# Nanobody mutations against a Planococcus DUF4375 protein

Our target was a DUF4375 domain-containing protein from Planococcus, with this sequence: MTADDIWNAMVDLISGMDYPTGDAVKDEAFLLFQFHSAMEGGGHESFLNLFEEDIEKVGPSTFFHGLIQSLIRIGGAAYAEIEKKYGLPLWQGYKALEEGGLEEEAFYVLIEKADKKYTALDPQMDRLLKTYFEELYGKRGSS

And here is the nanobody we began with: DVQLVESGGGLVQPGGSLRLSCAASESISEDKITAWYRQGPGEQRELVAVIFVDGVPVYADSVKGRFTISRDNAKNMVYLLMSNLRPEDTAVYYCNRNINGPWGQGTQVTVSS

Co-folded model of the target and the binder:
């Protein structure tokens, strides 16, 4: 099974999901896939844009705690430390900027700090997610 | 509305240090973003430092490594510790939580031999 086969299987699995579904396995897979995709496309700002409504719905502390735990579970402790330090500050800045009360410079300096730490770990996330999705795909028929 | 009052400015020689204080007139609910700005004579107000939730700081490049922003939630205080001061740091310093809201009087910092 190639890396492309695994990624395509994950796209099929999470396609059409009404996140959060309440299924812990599916919700974790969705979150990790979309986190990775957003970080590759546009860093933390892209991730905040993608999950804004979900973060508001469940609350930022709950949301980032879930992300941090998922990252730890797949062996991404270094990534989890980034989100543990920057997740809530980034959300705070994101909402403050939206309200017009914060200078764009201050928010984007914070974004750049977090994104730089994230990219310094490249390409570890690709390997972690490949392993995670291989294990998940291999269990697909057993649920 | 919460009023923020700046203090701690003064005259100092190059290489000196000062600590500025930002006091809230009443309790601030939550860890609101607080920032220090400065404005030199005839210049635009510029960002100096910001402190986010959980004490995460951001600094302008011109002050990075020399200034430290911190928060004491028990006292409703935000501080700016300025070290290795230079003449170009001369300005009125302001703390603020909303750039569209009212600005305080500021506190004058003068770095001169």

The site combined helical surface, from the target's Lys85 to Ala96 and Glu105 to Lys113, with a loop running from Gly100 to Glu103. The binder's CDR1 lay by the target's Gln92, CDR2 covered the helices, and CDR3 met the loop. Numbering is sequential along each chain and follows no antibody scheme.

Every structure and binding effect here was computed, and none was observed experimentally. Each variant was built on the best design so far, which we will call the reference, and compared with it.

## Isoleucine 99 to threonine

With the binder's isoleucine 99 changed to threonine, the predicted interaction lost a great deal of strength. In CDR3, Ile99 had rested against the target's Gly101 and Glu103, with a backbone-to-backbone hydrogen bond to Gly101. Threonine kept only the Glu103 contact, and the binder's Asn100 also lost its bond to the target's Gly100. The shorter side chain apparently could not hold the two loops together.

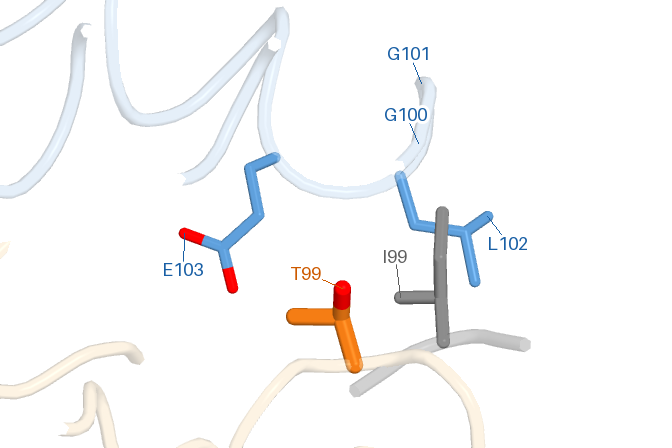
Isoleucine 99 to threonine near the target's Gly100 to Glu103, with the old side chain gray, the new one orange and the target's residues blue. Dashes in these pictures mark polar contacts in a single prediction; the text goes by what most predictions agree on, which may be fewer bonds.

## Phenylalanine 52 to methionine

Mutating phenylalanine 52 to methionine made for a far inferior predicted binder. This CDR2 ring had sat among the target's Pro89, Gly93, Leu102 and Leu110, and without it the binder could not be placed reliably. Methionine is also hydrophobic, but a flexible chain is probably a poor substitute for a broad, rigid ring.

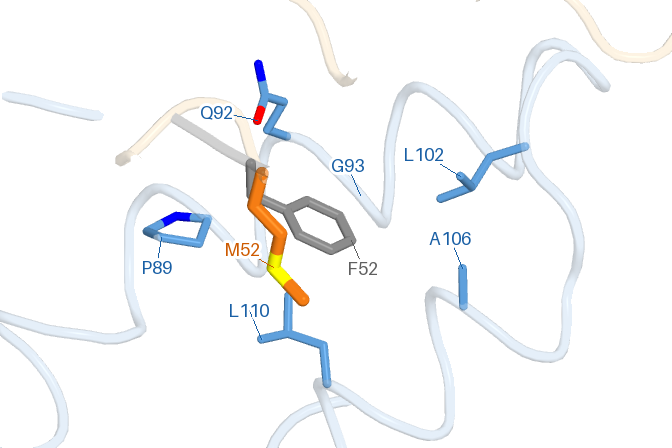
Phenylalanine 52 to methionine, laid onto the earlier pose, among the target's Pro89, Gly93, Leu102 and Leu110.

## Aspartate 31 to glutamate

Next the binder was changed from aspartate 31 to glutamate, and predicted binding was enhanced. Both versions of this CDR1 residue hydrogen-bonded to the target's Gln92 through their backbone, and both carried a negative charge, so the contacts did not explain the gain. This variant became the reference.

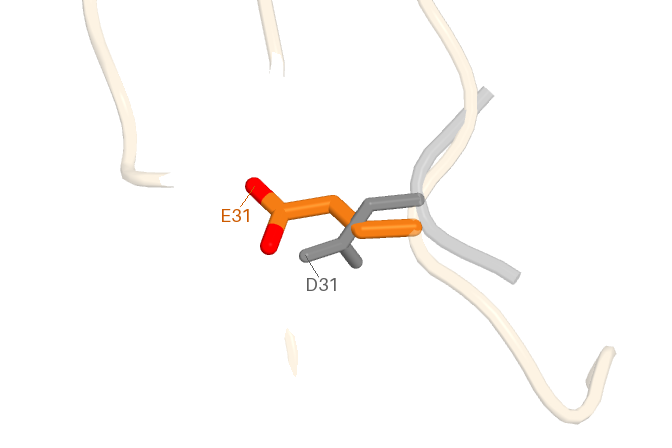
Aspartate 31 to glutamate, with no target residue close enough to be drawn.

## Isoleucine 99 to lysine

The effect of isoleucine 99 to lysine on computed binding was positive. Lysine kept the backbone bond to the target's Gly101 and extended its contacts to Gly100 and Leu102. Elsewhere in the binder, Tyr37 gained a hydrogen bond to Glu103, and the Glu30 and Lys32 backbones bonded to Gln92, though Leu47 left Ala106.

Lysine has a long hydrocarbon stem, which plausibly suited lying along this loop. Its charge may also have suited the nearby Glu103, although no salt bridge appeared. We carried it forward.

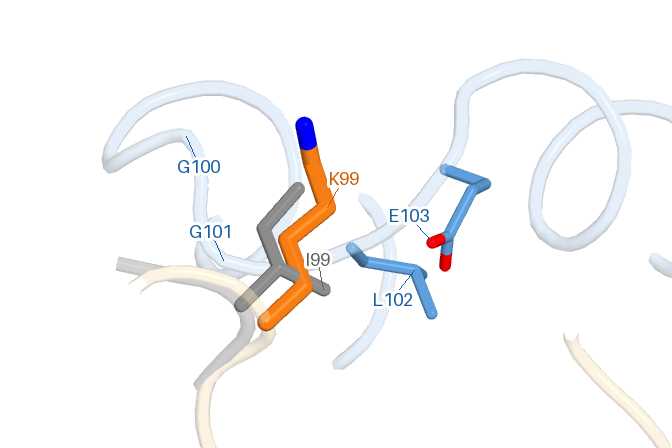
Isoleucine 99 to lysine beside the target's Gly100, Gly101, Leu102 and Glu103.

## Valine 53 to tyrosine

Modelled with the target, the valine 53 to tyrosine variant seemed to bind about as well as the reference. In CDR2, valine had touched the target's Leu88, Pro89 and Gln92, and its backbone had bonded to Gln92. Tyrosine kept all of this except the packing against Gln92. There was apparently room for a ring but no benefit from it, and valine stayed.

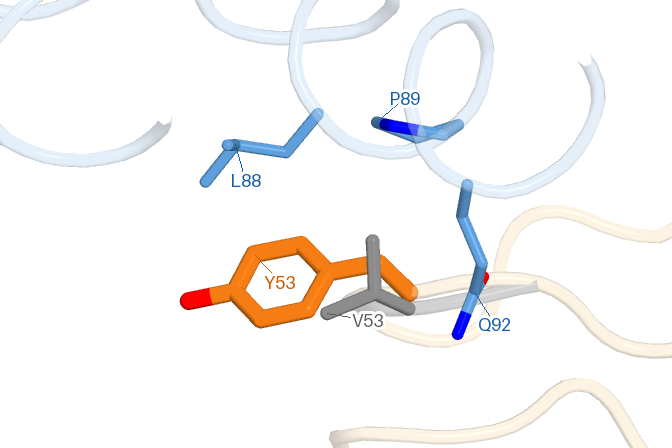
Valine 53 to tyrosine next to the target's Leu88, Pro89 and Gln92.

## Lysine 32 to histidine and valine 53 to isoleucine

With lysine 32 to histidine and valine 53 to isoleucine together, the modelled interaction gained strength. His32 only grazed the target's Gln92, giving up the backbone bond that lysine had made, and the binder's Glu30 lost its bond there too. Ile53 kept all of valine's contacts, while the binder's Leu47 returned to Ala106.

Isoleucine's extra carbon may have filled the space by Leu88 and Pro89 more snugly, but this comparison could not divide the credit. Both mutations entered the reference.

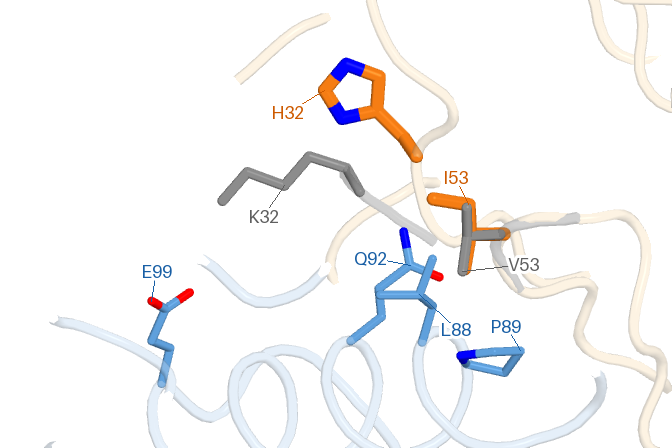
Lysine 32 to histidine and valine 53 to isoleucine, with the target's Leu88, Pro89, Gln92 and Glu99.

## Lysine 99 to alanine

Lysine 99 to alanine left the binder far inferior in predicted binding. In this reference, lysine had lain along the target's Gly101, Leu102 and Glu103. Alanine preserved the backbone bond to Gly101 but none of that packing, and the binder's Tyr37 lost its bond to Glu103. So the backbone bond alone seemed insufficient. As with threonine, the side chain was probably too short.

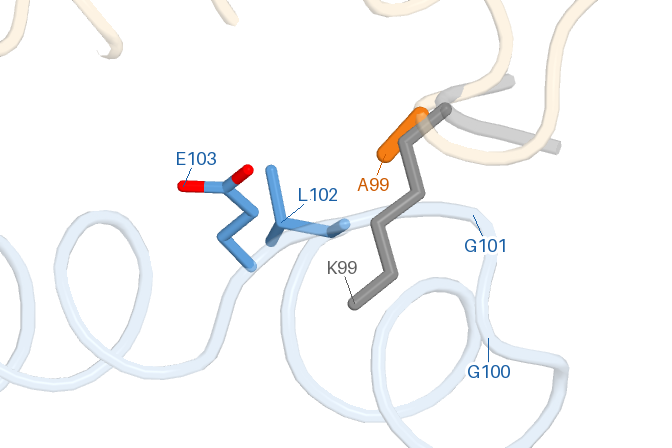
Lysine 99 to alanine beside the target's Gly100 to Glu103.

## Isoleucine 33 to lysine and isoleucine 53 to phenylalanine

The binder then received isoleucine 33 to lysine and isoleucine 53 to phenylalanine, and predicted binding was severely impaired. Ile33 had nestled against the target's Gln92 and Leu102, and Ile53 against Leu88, Pro89 and Gln92. The variant had no dependable docking position. Since position 53 had accepted a ring before, we might suspect the charge introduced beside Leu102, but neither mutation was tested alone.

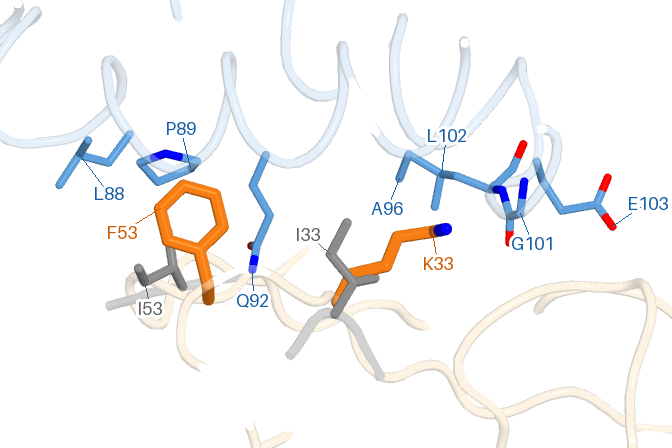
Isoleucine 33 to lysine and isoleucine 53 to phenylalanine, laid onto the earlier pose, near the target's Leu88, Pro89, Gln92 and Leu102.

## Isoleucine 53 to tyrosine and asparagine 100 to glycine

The combined effect of isoleucine 53 to tyrosine and asparagine 100 to glycine on predicted binding was negative. Tyrosine again kept the backbone bond to the target's Gln92 without packing against it. In CDR3, Asn100 had bonded to the backbone of the target's Gly100, which the new glycine merely brushed. The binder's Glu30 regained its bond to Gln92, and Leu47 left Ala106. Either mutation could have contributed, and neither was kept.

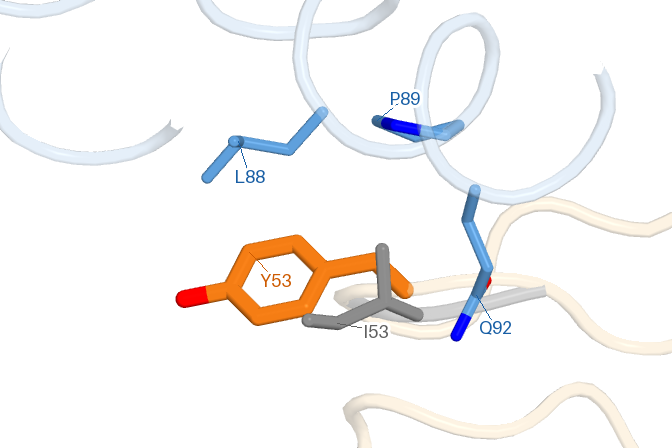
Isoleucine 53 to tyrosine beside the target's Leu88, Pro89 and Gln92.

## Phenylalanine 52 to glutamate

The phenylalanine 52 to glutamate variant looked like a much weaker binder in the model. Once again, removing the ring left no trustworthy arrangement of the complex. Burying a carboxylate among the target's Pro89, Gly93, Leu102 and Leu110 would mean stripping away its water with little in return, which probably compounded the loss of shape.

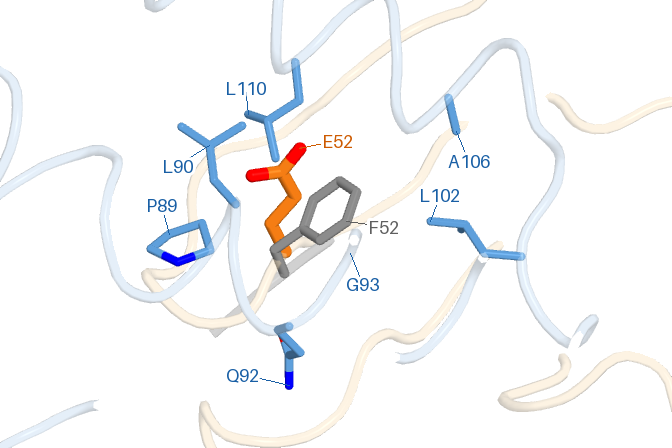
Phenylalanine 52 to glutamate, laid onto the earlier pose, among the target's Pro89, Gly93, Leu102 and Leu110.

## Valine 56 to threonine

With valine 56 to threonine, the predicted interaction weakened sharply. This CDR2 valine had leaned on the target's Tyr86 and Pro89, whereas threonine only skimmed Lys85 and Leu110. The binder's Phe52 also lost Gly93, although Asp54 picked up Pro89 and Lys99 reached Gly100. Threonine is nearly valine's shape, with a hydroxyl replacing a methyl, so polarity was the likely problem.

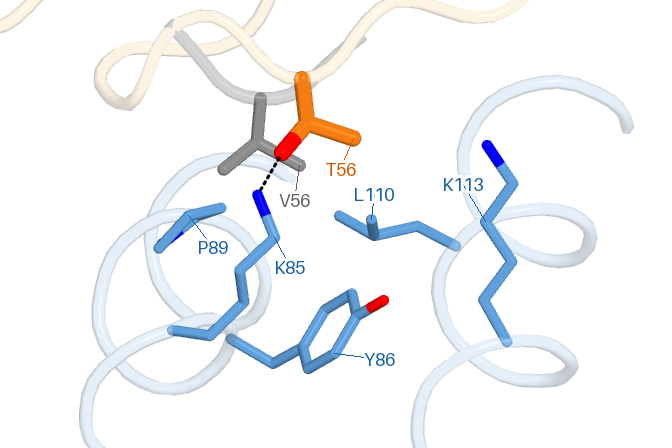
Valine 56 to threonine near the target's Lys85, Tyr86, Pro89 and Leu110.

## Phenylalanine 52 to tyrosine and aspartate 54 to asparagine

Together, phenylalanine 52 to tyrosine and aspartate 54 to asparagine gave an inferior predicted binder. Tyrosine kept the ring's contacts and added a hydrogen bond to the backbone of the target's Ala106. Position 54 moved from the fringe of Leu88 onto Pro89. The binder's Glu30 bonded to Gln92, while Tyr37 lost its bond to Glu103.

Notice that the mutated residues gained contacts, yet the design fared worse. Burying the hydroxyl may have cost more than its bond repaid, but we could not separate the two mutations.

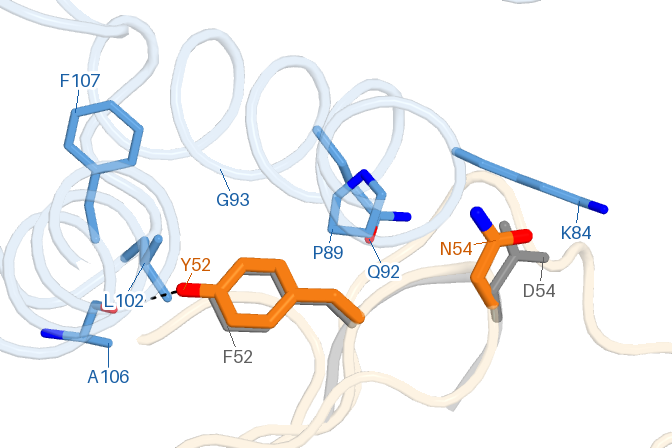
Phenylalanine 52 to tyrosine and aspartate 54 to asparagine, with the target's Pro89, Gly93, Leu102 and Ala106.

## Isoleucine 53 to valine

The binder was changed back from isoleucine 53 to valine, and computed binding was impaired. Valine met the same target residues, Leu88, Pro89 and Gln92. Farther away, the binder's Tyr37 lost its bond to Glu103 and Leu47 left Ala106, while Glu30 regained its bond to Gln92. This isolated a benefit of isoleucine in the presence of His32, perhaps because it seated the whole binder better.

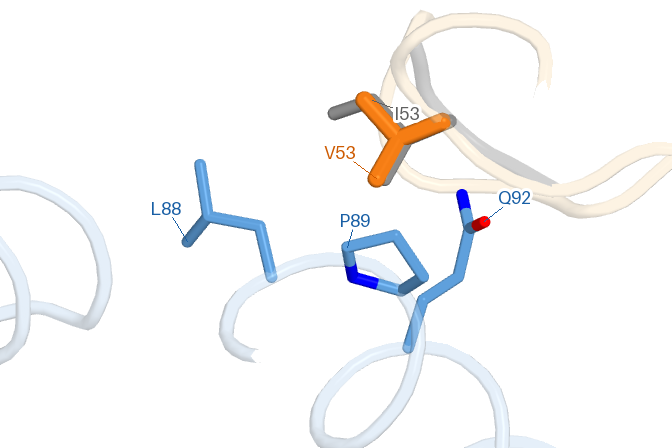
Isoleucine 53 to valine against the target's Leu88, Pro89 and Gln92.

## Asparagine 100 to leucine

The effect of asparagine 100 to leucine on predicted binding was essentially neutral. Leucine traded the hydrogen bond to the target's Gly100 for packing against that residue. The binder's Val50 reached Ala106 and Lys99 reached Gly100, while Tyr37 lost its bond to Glu103. Nonpolar contact apparently compensated for the missing bonds, and the reference kept asparagine.

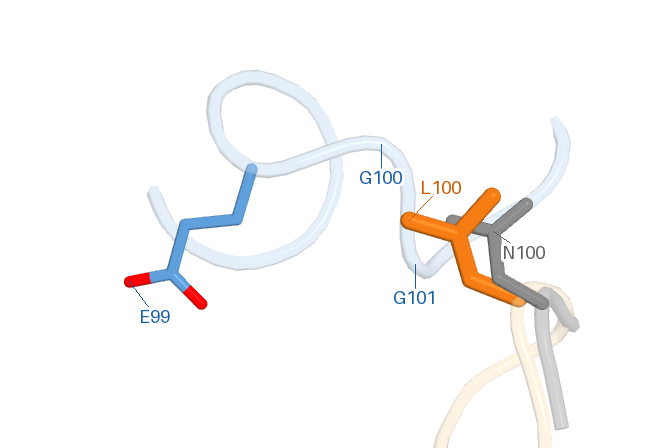
Asparagine 100 to leucine near the target's Glu99, Gly100 and Gly101.

## Valine 58 to alanine

In the modelled complex, the valine 58 to alanine variant seemed a far weaker binder. Valine had spanned the target's Ala106, Val109 and Leu110, and alanine reached only Val109. The binder's Val50 gained Ala106, but Phe52 lost Leu102, Leu47 lost Glu103, and Tyr37 lost its hydrogen bond. Trimming this side chain probably left a hydrophobic patch underfilled and unsettled its neighbors.

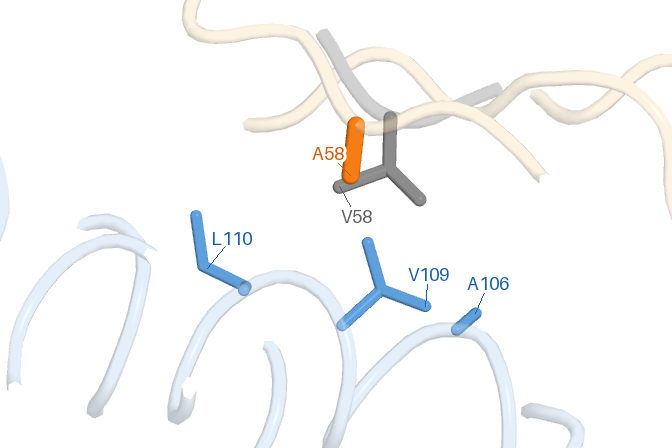
Valine 58 to alanine facing the target's Ala106, Val109 and Leu110.

## Phenylalanine 52 to valine and asparagine 98 to methionine

With phenylalanine 52 to valine and asparagine 98 to methionine, the computed interaction lost much of its strength. The binder adopted a different pose. Val52 touched the target's Ala106 and Leu110, having lost the ring's contacts with Pro89, Gly93 and Leu102. Position 98, formerly just in reach of Gly100 and Gly101, now met Ala96 and Glu103. Losing the ring would fit our earlier results, though methionine may have contributed.

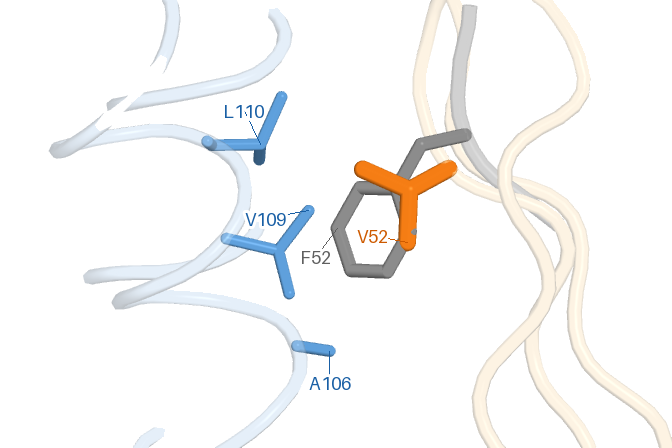
Phenylalanine 52 to valine, with the old binder laid onto the new pose, near the target's Ala106, Val109 and Leu110.

## Valine 56 to isoleucine

Valine 56 to isoleucine left the binder on par with the reference in predicted binding. Isoleucine stayed on the target's Pro89 and exchanged Tyr86 for Lys85. Taken with the threonine result, this suggested that nonpolar character mattered more here than exact size. Valine was retained.

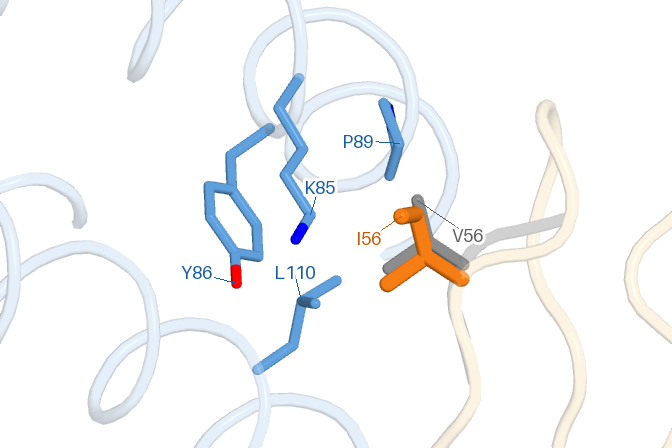
Valine 56 to isoleucine near the target's Lys85, Tyr86 and Pro89.

## Asparagine 100 to glycine

The binder was changed by asparagine 100 to glycine alone, and predicted binding fell steeply. The bond to the target's Gly100 vanished, and glycine made no lasting contact. The binder's Lys99 reached Gly100, but Tyr37 lost its bond to Glu103. Unlike leucine, glycine offered no replacement packing, and it may have loosened CDR3. The contacts did not explain why the loss had been milder alongside Tyr53.

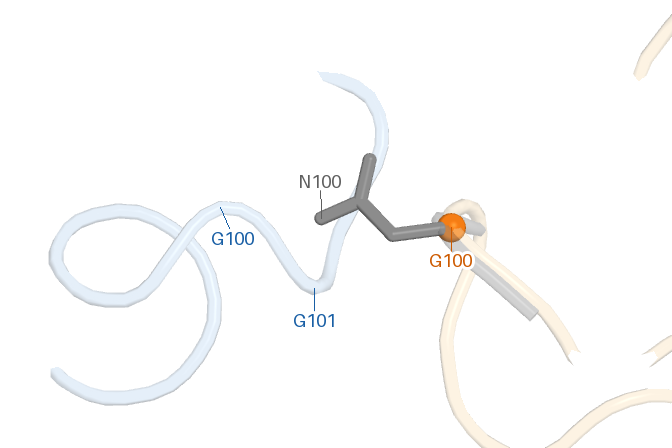
Asparagine 100 to glycine beside the target's Gly100 and Gly101.

## What this target wants from a binder

The best design combined aspartate 31 to glutamate, lysine 32 to histidine, valine 53 to isoleucine and isoleucine 99 to lysine. It was predicted to bind far better than the starting nanobody, with a confidently modelled interface.

Here is its sequence: DVQLVESGGGLVQPGGSLRLSCAASESISEEHITAWYRQGPGEQRELVAVIFIDGVPVYADSVKGRFTISRDNAKNMVYLLMSNLRPEDTAVYYCNRNKNGPWGQGTQVTVSS

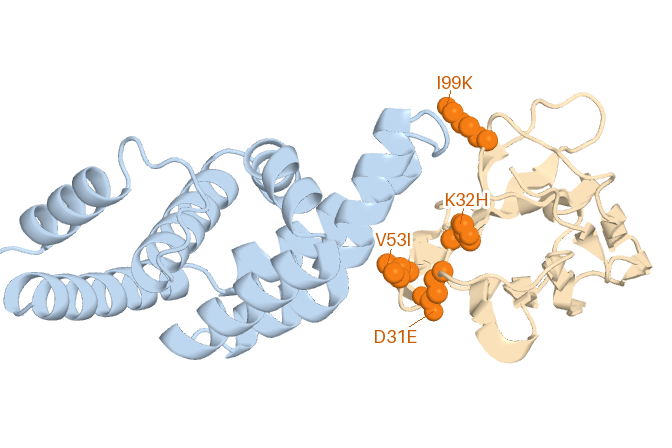
The whole final complex, with the target pale blue, the binder pale orange and the side chains that differ from the start as orange spheres.

The predictions favored a hydrophobic CDR2 over the target's helices. At its center was Phe52, among Pro89, Gly93, Leu102 and Leu110, and every variant that replaced it fared worse. Around it, they favored isoleucine at 53, valine or isoleucine at 56, and valine at 58.

Against the target's loop, they favored a long side chain at binder position 99, with lysine the best of those tried, and one at 100 that could engage Gly100, either asparagine or leucine. In CDR1, glutamate was preferred at 31 for reasons that remained unclear, and Ile33 seemed best left alone.

They argued against losing the ring at 52, adding polarity at 56, and cutting back the side chains at 58, 99 or 100. Extra hydrogen bonds did not reliably improve predicted binding, and the more consistent guide was a side chain that covered its patch of the target.